# A nanobody against a HIT family protein, substitution by substitution

A phenylalanine, projecting from a helix near the target's amino terminus, sat among the hydrophobic side chains of a designed nanobody. The target was a HIT family protein from a Gammaproteobacteria bacterium. All structures and binding effects described here were model predictions, and experiments might show something different.

The target sequence: MVSESIFYSFKKFYENEFFFALRDGYPVTPLHTLIVPQRHIISYFELNPVEHQNLFPFLERQKNKILSEDPSVTAFNIGINDGPDAGRSVHHLHIHLIPRRPGDIENPQGGVRGVIPSKQKYTKKDLKK

The starting nanobody: QVQLQESGGGLVQAGGSLRLSCTTSGFTSSIKLLSWFRQAPGEEREFVGAILVSFGLMDYADSVKGRFTISRDNAKNTFYLQMNSLKTEDTAVYYCAASTSVFGDIDKAEDYDYWGQGTQVTVSS

Co-folded model of the target and the binder:
Amino acid sequence: MVSESIFYSFKKFYENEFFFALRDGYPVTPLHTLIVPQRHIISYFELNPVEHQNLFPFLERQKNKILSEDPSVTAFNIGINDGPDAGRSVHHLHIHLIPRRPGDIENPQGGVRGVIPSKQKYTKKDLKK
Amino acid sequence: QVQLQESGGGLVQAGGSLRLSCTTSGFTSSIKLLSWFRQAPGEEREFVGAILVSFGLMDYADSVKGRFTISRDNAKNTFYLQMNSLKTEDTAVYYCAASTSVFGDIDKAEDYDYWGQGTQVTVSS
């Protein structure tokens, strides 16, 4: 169905034959970007070989565009909410590219471990187990 | 069960501005899409603009781009339409609409489950 994904209805600031890019409207950090395949697939694991081959250059182009627009960016978190229990709210694969900057949180160590907030940082108790 | 109530309509001179409000109540956490439509007498409802709630993605009809802006105040469960540089062609009843689905098209009225009663905007020359 041509109109199955709501993402197709929103403004794309860049696209090629395999992917398009949207700015997240409630960004985790400034310039938070969603990378979405043109084909309406749900899961990262449904990407075909040509899409896999073209994902990295597309992602890298978006990373470089962000760095050009905002030189204060020093890091990225890259992630996918692959499944409802991982927090997927739109049923169309989207890769989050989240720019990070010095001091944007007090203790960033752990990164994506923070999907379970109590597990983001190791404590001495956790290490003795 | 979502309820929508529009306010802020009225009479305004061409070139003027007006801000419409839509207060949402009921199961507001189930809302995925919020939009504005408008309807002039004898015409079908026309898409004005929409926001995908969880991502803050917005789009507008070509006829209002650059003049109209959507915003939300989540704490007040309120959805706004700021209308600037108003033209006589903007005269219509304005409706707030909501969908609980992430499928379908943002500009098709039939894809929205909940509707307000409308607020009249009249732009005089």

Residues were numbered sequentially along each chain, without an antibody numbering scheme. The phenylalanine was target Phe7, and the nanobody's CDR2 loop met it with Leu52, Phe55 and Leu57. Both leucines also touched target Phe10. Phe55 reached target Leu34, Val90 and His94, and its backbone hydrogen-bonded with that of target Gly25 and Tyr26. CDR1 and CDR3 both contacted target Ile6.

## CDR2 and CDR1 on either side of the target's Phe7

Round one made the substitution Gly56Asp in CDR2, where the glycine had only grazed target Gly25 and Tyr26. It was predicted to weaken binding. The complex could not be modelled with confidence, so there were no new contacts to explain the result.

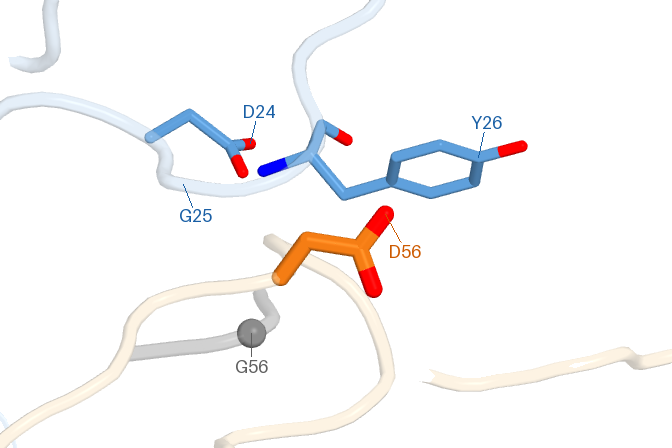
Gly56Asp beside target Asp24, Gly25 and Tyr26, with the old side chain in gray, the new one in orange and target residues in blue. Dashes in these pictures mark polar contacts in a single prediction; the text counts only contacts that most of the models share.

Round two, again from the starting design, made Leu33Tyr in CDR1, where the leucine had rested against target Ile6. This was computed to be unfavorable. No reliable binding geometry emerged, and the ring may have been too bulky for the space.

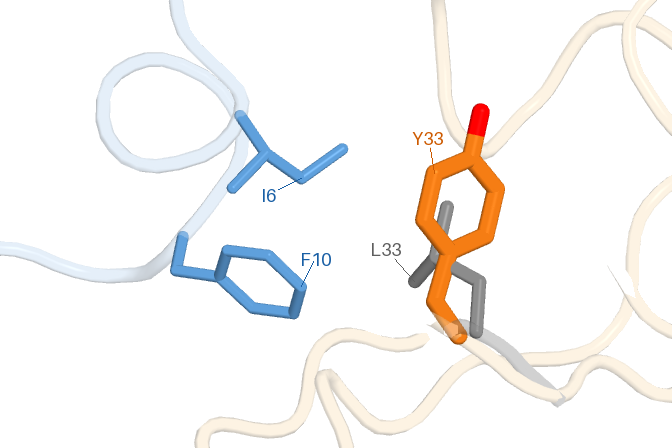
Leu33Tyr with target Ile6 and Phe10.

## CDR3 along the target's amino terminus

Round three made Phe103Leu in CDR3, replacing a ring that lay against target His91. The substitution was predicted to improve binding, and this variant became the current lead. Leu103 contacted target Ser3 instead, suggesting that a smaller side chain let the loop settle toward the amino terminus.

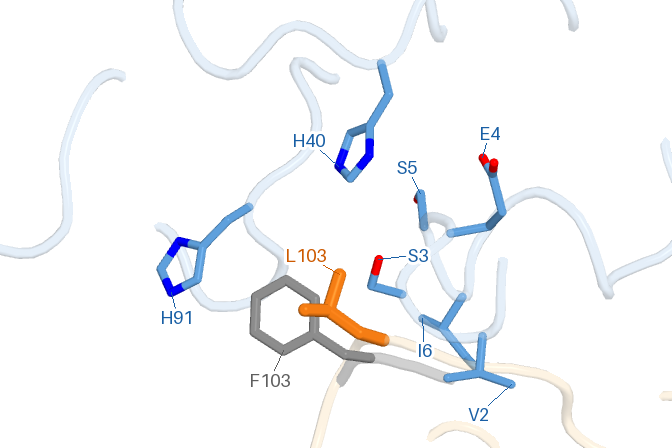
Phe103Leu among target residues including Ser3, Glu4, His40 and His91.

Round four combined Val102Leu and Asp105Ser. The valine had touched target Val90 and shared a backbone hydrogen bond with target Ile6, while the aspartate had brushed target Ile6 and Ser9. Predicted binding was reduced, and the pair was dropped. Leu102 still met Val90, but Ser105 found no lasting partner. Binder Leu103 left target Ser3, and hydrogen bonds from binder Ser54 to target Ser89 and from binder Gly104 to target Glu4 disappeared. The loop had probably shifted, though this round alone could not say which substitution was responsible.

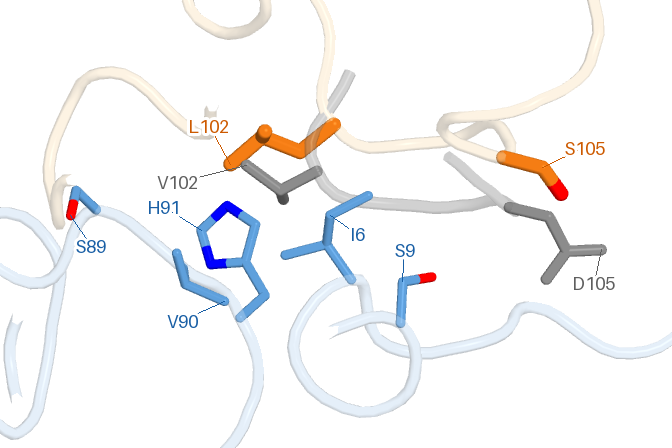
Val102Leu and Asp105Ser with target Ile6, Ser9, Ser89, Val90 and His91.

Round five made Ile106Tyr, at a CDR3 residue nestled against target Ile6, Ser9 and Phe10. It was predicted to be severely damaging and was discarded. The nanobody could no longer be placed reliably, plausibly because that surface had no room for a large aromatic ring.

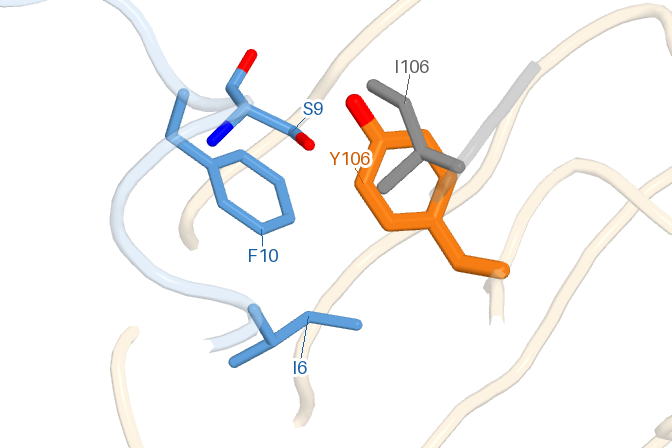
Ile106Tyr facing target Ile6, Ser9 and Phe10.

## CDR2 against the target's loops

Round six paired Ser54Val with Met58Val. The serine had hydrogen-bonded to target Ser89, and the methionine had lightly touched target Phe10. Together they were predicted to impair binding, so the current lead stood. Val54 leaned on Ser89 without a hydroxyl to bond with it, and Val58 remained marginal. The missing hydrogen bond was a plausible cost, but neither substitution was tested alone.

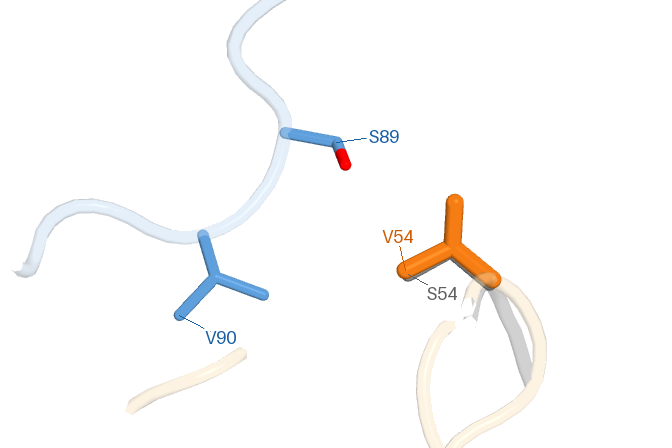
Ser54Val next to target Ser89 and Val90.

Round seven made Gly56Ser, returning to the glycine that skimmed target Gly25 and Tyr26. It was computed to be unfavorable and was not kept. Serine actually made fuller contact with both residues. Since aspartate had also fared worse, the loop may have needed a backbone shape that glycine adopts most easily.

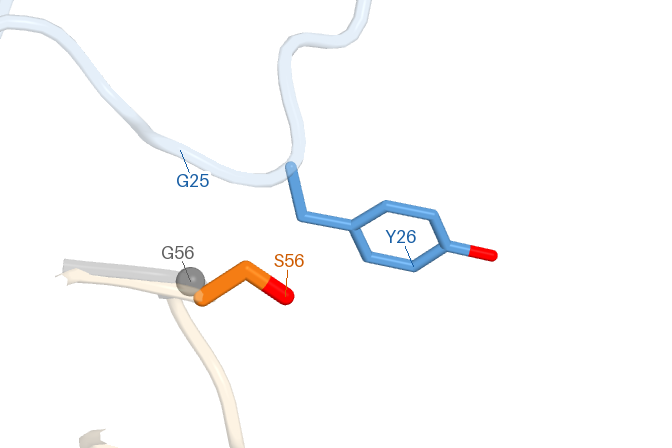
Gly56Ser beside target Gly25 and Tyr26.

## CDR3 between the target's helix and Val90

Round eight made Asp105Ser alone, at the aspartate on the fringe of target Ile6 and Ser9. It was predicted to strengthen binding and joined Phe103Leu in the current lead. The serine was just as peripheral, so contacts did not explain the gain. The result did point to Val102Leu as the likely liability in round four.

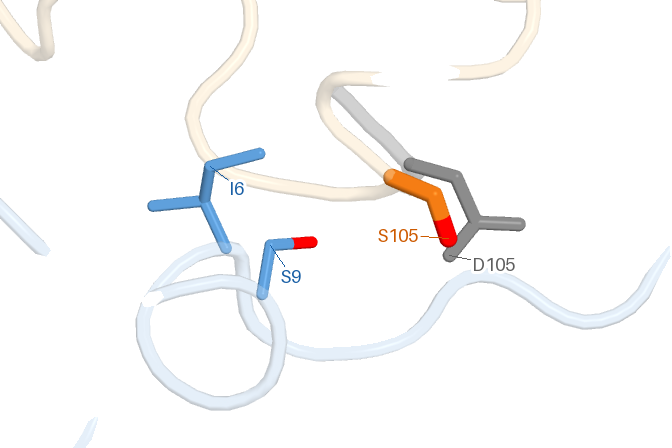
Asp105Ser near target Ile6 and Ser9.

Round nine made Val102Ile, where the valine lay on target Val90 with its backbone bonded to target Ile6. Predicted binding was sharply reduced, and the valine stayed. Isoleucine touched both Val90 and target His91, but hydrogen bonds from the backbones of binder Gly104 and Ile106 to target Glu4 and Ser9, respectively, were lost. Like leucine, this larger hydrophobic residue seemed to displace the rest of CDR3.

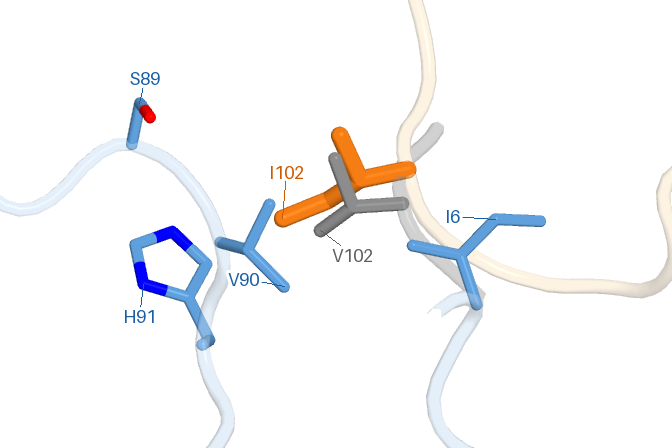
Val102Ile with target Ile6, Ser89, Val90 and His91.

## Around the target's Phe10

Round ten combined Leu57Ile and Leu103Met. In the current lead, Leu57 had covered target Phe7 and Phe10, and Leu103 had touched target Ser3 and Glu4. The pair was predicted to impair binding greatly and was set aside. Ile57 contacted target Phe10 and Leu22 but no longer Phe7, while Met103 moved to target Val2 and His40. Binder Asp59 also came against Phe10. Losing either the Phe7 contact or those with Ser3 and Glu4 could have mattered.

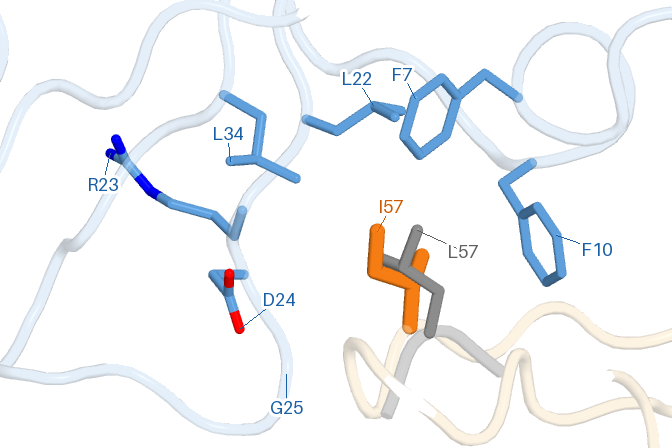
Leu57Ile among target residues including Phe7, Phe10, Leu22 and Leu34.

Round eleven made Ile106Leu. The isoleucine had sat against target Ile6, Ser9 and Phe10, with its backbone hydrogen-bonded to Ser9. The substitution was computed to be strongly unfavorable and was rejected. Leucine kept the same neighbors, and binder Asp59 reached Phe10, but the bond to Ser9 vanished. So did the backbone bonds from binder Val102 and Gly104 to target Ile6 and Glu4. Because leucine and isoleucine are isomers, side-chain shape probably governed how the loop was seated.

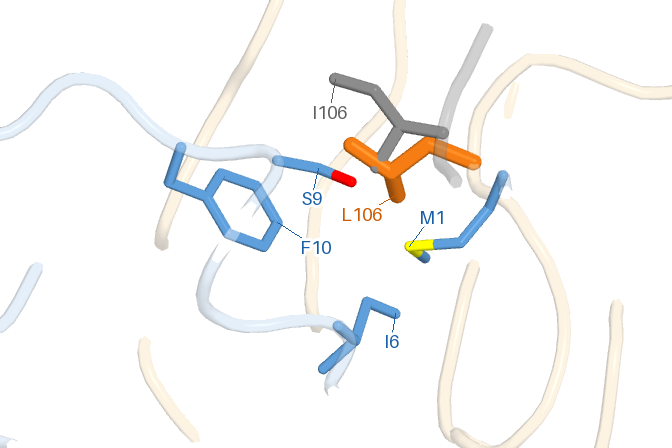
Ile106Leu with target Met1, Ile6, Ser9 and Phe10.

Round twelve made Met58Thr, at the CDR2 methionine in glancing contact with target Phe10. It was predicted to weaken binding, leaving the current lead in place. Threonine was equally marginal, and binder Leu33 lost contact with target Ile6. The effect may have been indirect, with beta-branched residues such as threonine and the earlier valine suiting the nanobody's local structure less well.

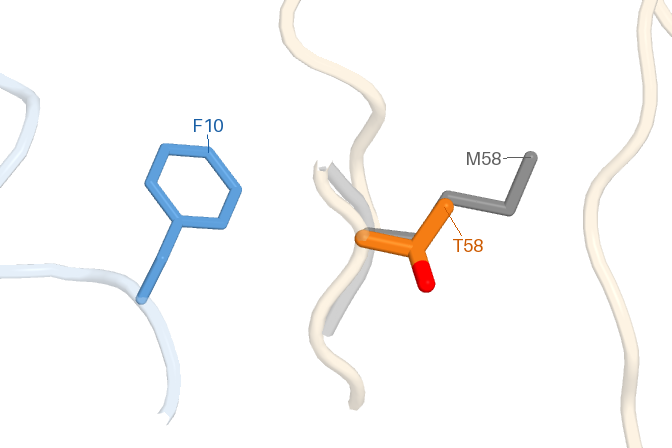
Met58Thr near target Phe10.

## From the target's Ile6 across to His91

Round thirteen paired Leu33Ile with Val102Asp. The leucine had touched target Ile6, and the valine had contacted target Val90 while bonding to the Ile6 backbone. The pair was predicted to be advantageous, and both entered the current lead. Each new residue preserved those contacts, and Asp102 also lay against target His91, hydrogen-bonding to its backbone and side chain. Elsewhere, binder Lys32 bonded to the backbone of target Ser89, and binder Leu52 reached Val90. A short carboxylate accepting hydrogen bonds from the histidine was an attractive explanation, although the contribution of Ile33 could not be separated.

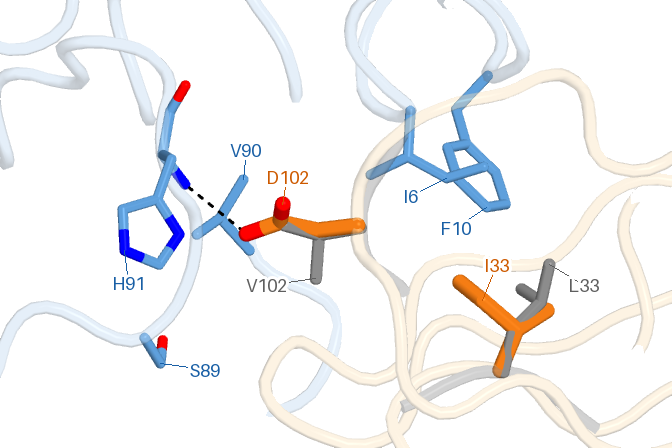
Val102Asp and Leu33Ile with target Ile6, Phe10, Ser89, Val90 and His91.

Round fourteen made Ile106Val, again at the residue facing target Ile6, Ser9 and Phe10. Predicted binding was essentially unchanged, and isoleucine was retained. Valine preserved those contacts and the backbone bond to Ser9, while binder Asp59 met Phe10. Set beside leucine and tyrosine, this suggested that branching at the beta carbon was the useful feature here.

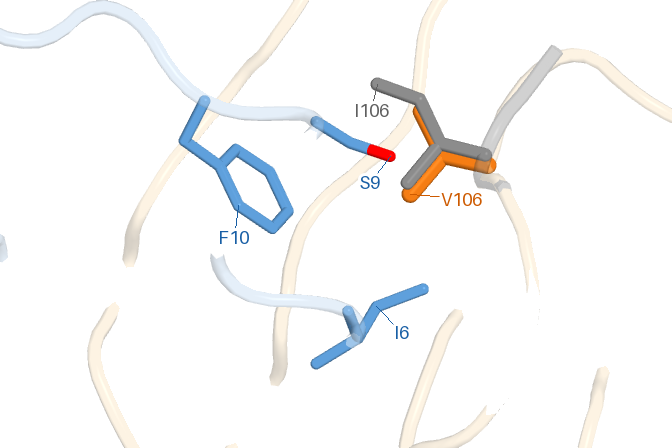
Ile106Val facing target Ile6, Ser9 and Phe10.

Round fifteen made Ala50Lys in CDR2, where the alanine had scarcely reached target Phe10. It was predicted to be damaging and was not carried forward. Lysine contacted target Ile6 and Phe10 and hydrogen-bonded to target Ser9, and binder Asp59 touched Phe10. However, binder Ile106 lost its hold on Ser9 and Phe10, so the long side chain apparently competed for an occupied surface.

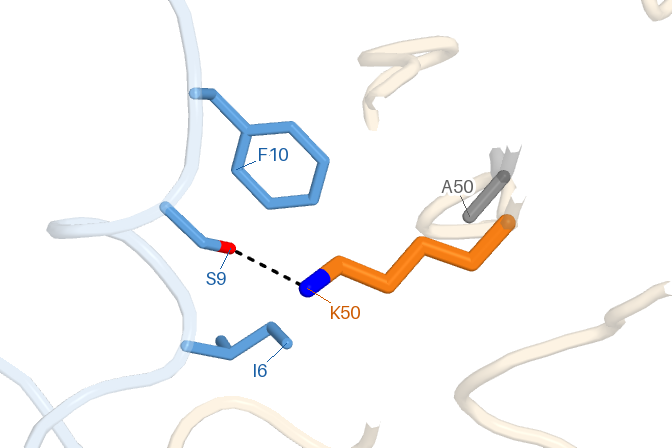
Ala50Lys with target Ile6, Ser9 and Phe10.

Round sixteen combined Leu103Phe and Gly104Ser. The leucine had rested on target Ser3, and the glycine had shared a backbone hydrogen bond with target Glu4. The pair was predicted to weaken binding substantially and was dropped. Phe103 turned to target His40 and His91, Ser104 only brushed Glu4 and target Ile6, and binder Ile106 lost its bond to target Ser9. Round three had already disfavored phenylalanine here. Losing glycine's flexibility may have added to the cost, but that was not tested separately.

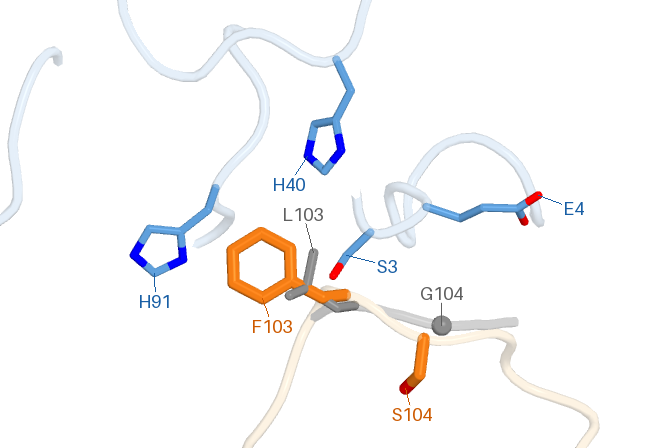
Leu103Phe and Gly104Ser with target Ser3, Glu4, His40 and His91.

## The whole interface

The best design overall came from round thirteen and carried Leu33Ile, Val102Asp, Phe103Leu and Asp105Ser. Its predicted binding was greatly improved over the start, and its interface was modelled with confidence.

Its sequence: QVQLQESGGGLVQAGGSLRLSCTTSGFTSSIKILSWFRQAPGEEREFVGAILVSFGLMDYADSVKGRFTISRDNAKNTFYLQMNSLKTEDTAVYYCAASTSDLGSIDKAEDYDYWGQGTQVTVSS

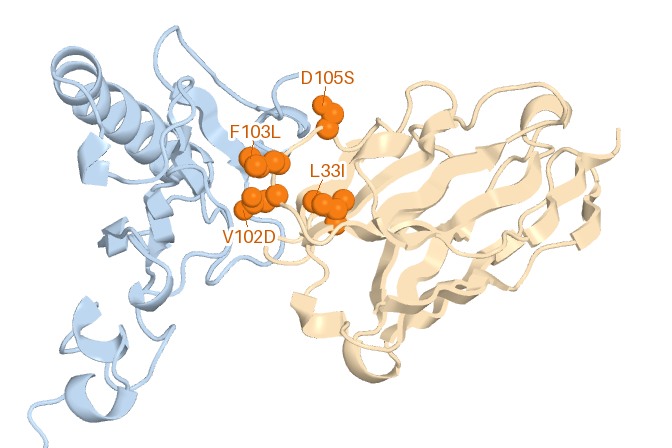
The final complex, with the target in pale blue, the binder in pale orange and side chains that differ from the start as orange spheres.

The predictions favored a hydrophobic center, with binder Leu52, Phe55 and Leu57 around target Phe7 and an aliphatic residue at binder position 33 against target Ile6. In CDR3, they favored aspartate at 102 facing target His91, tested only alongside Ile33, together with leucine at 103, serine at 105 and a beta-branched isoleucine or valine at 106. Glycine was preferred at binder position 56, and possibly at 104.

They disfavored tyrosine at binder positions 33 and 106, leucine at 106, larger hydrophobic replacements for valine at 102, lysine at 50 and threonine at 58. Above all, the predictions favored side chains that left the CDR3 backbone hydrogen-bonded to target Glu4, Ile6 and Ser9. Variants that gained contacts while losing any of those bonds were consistently predicted to bind less well.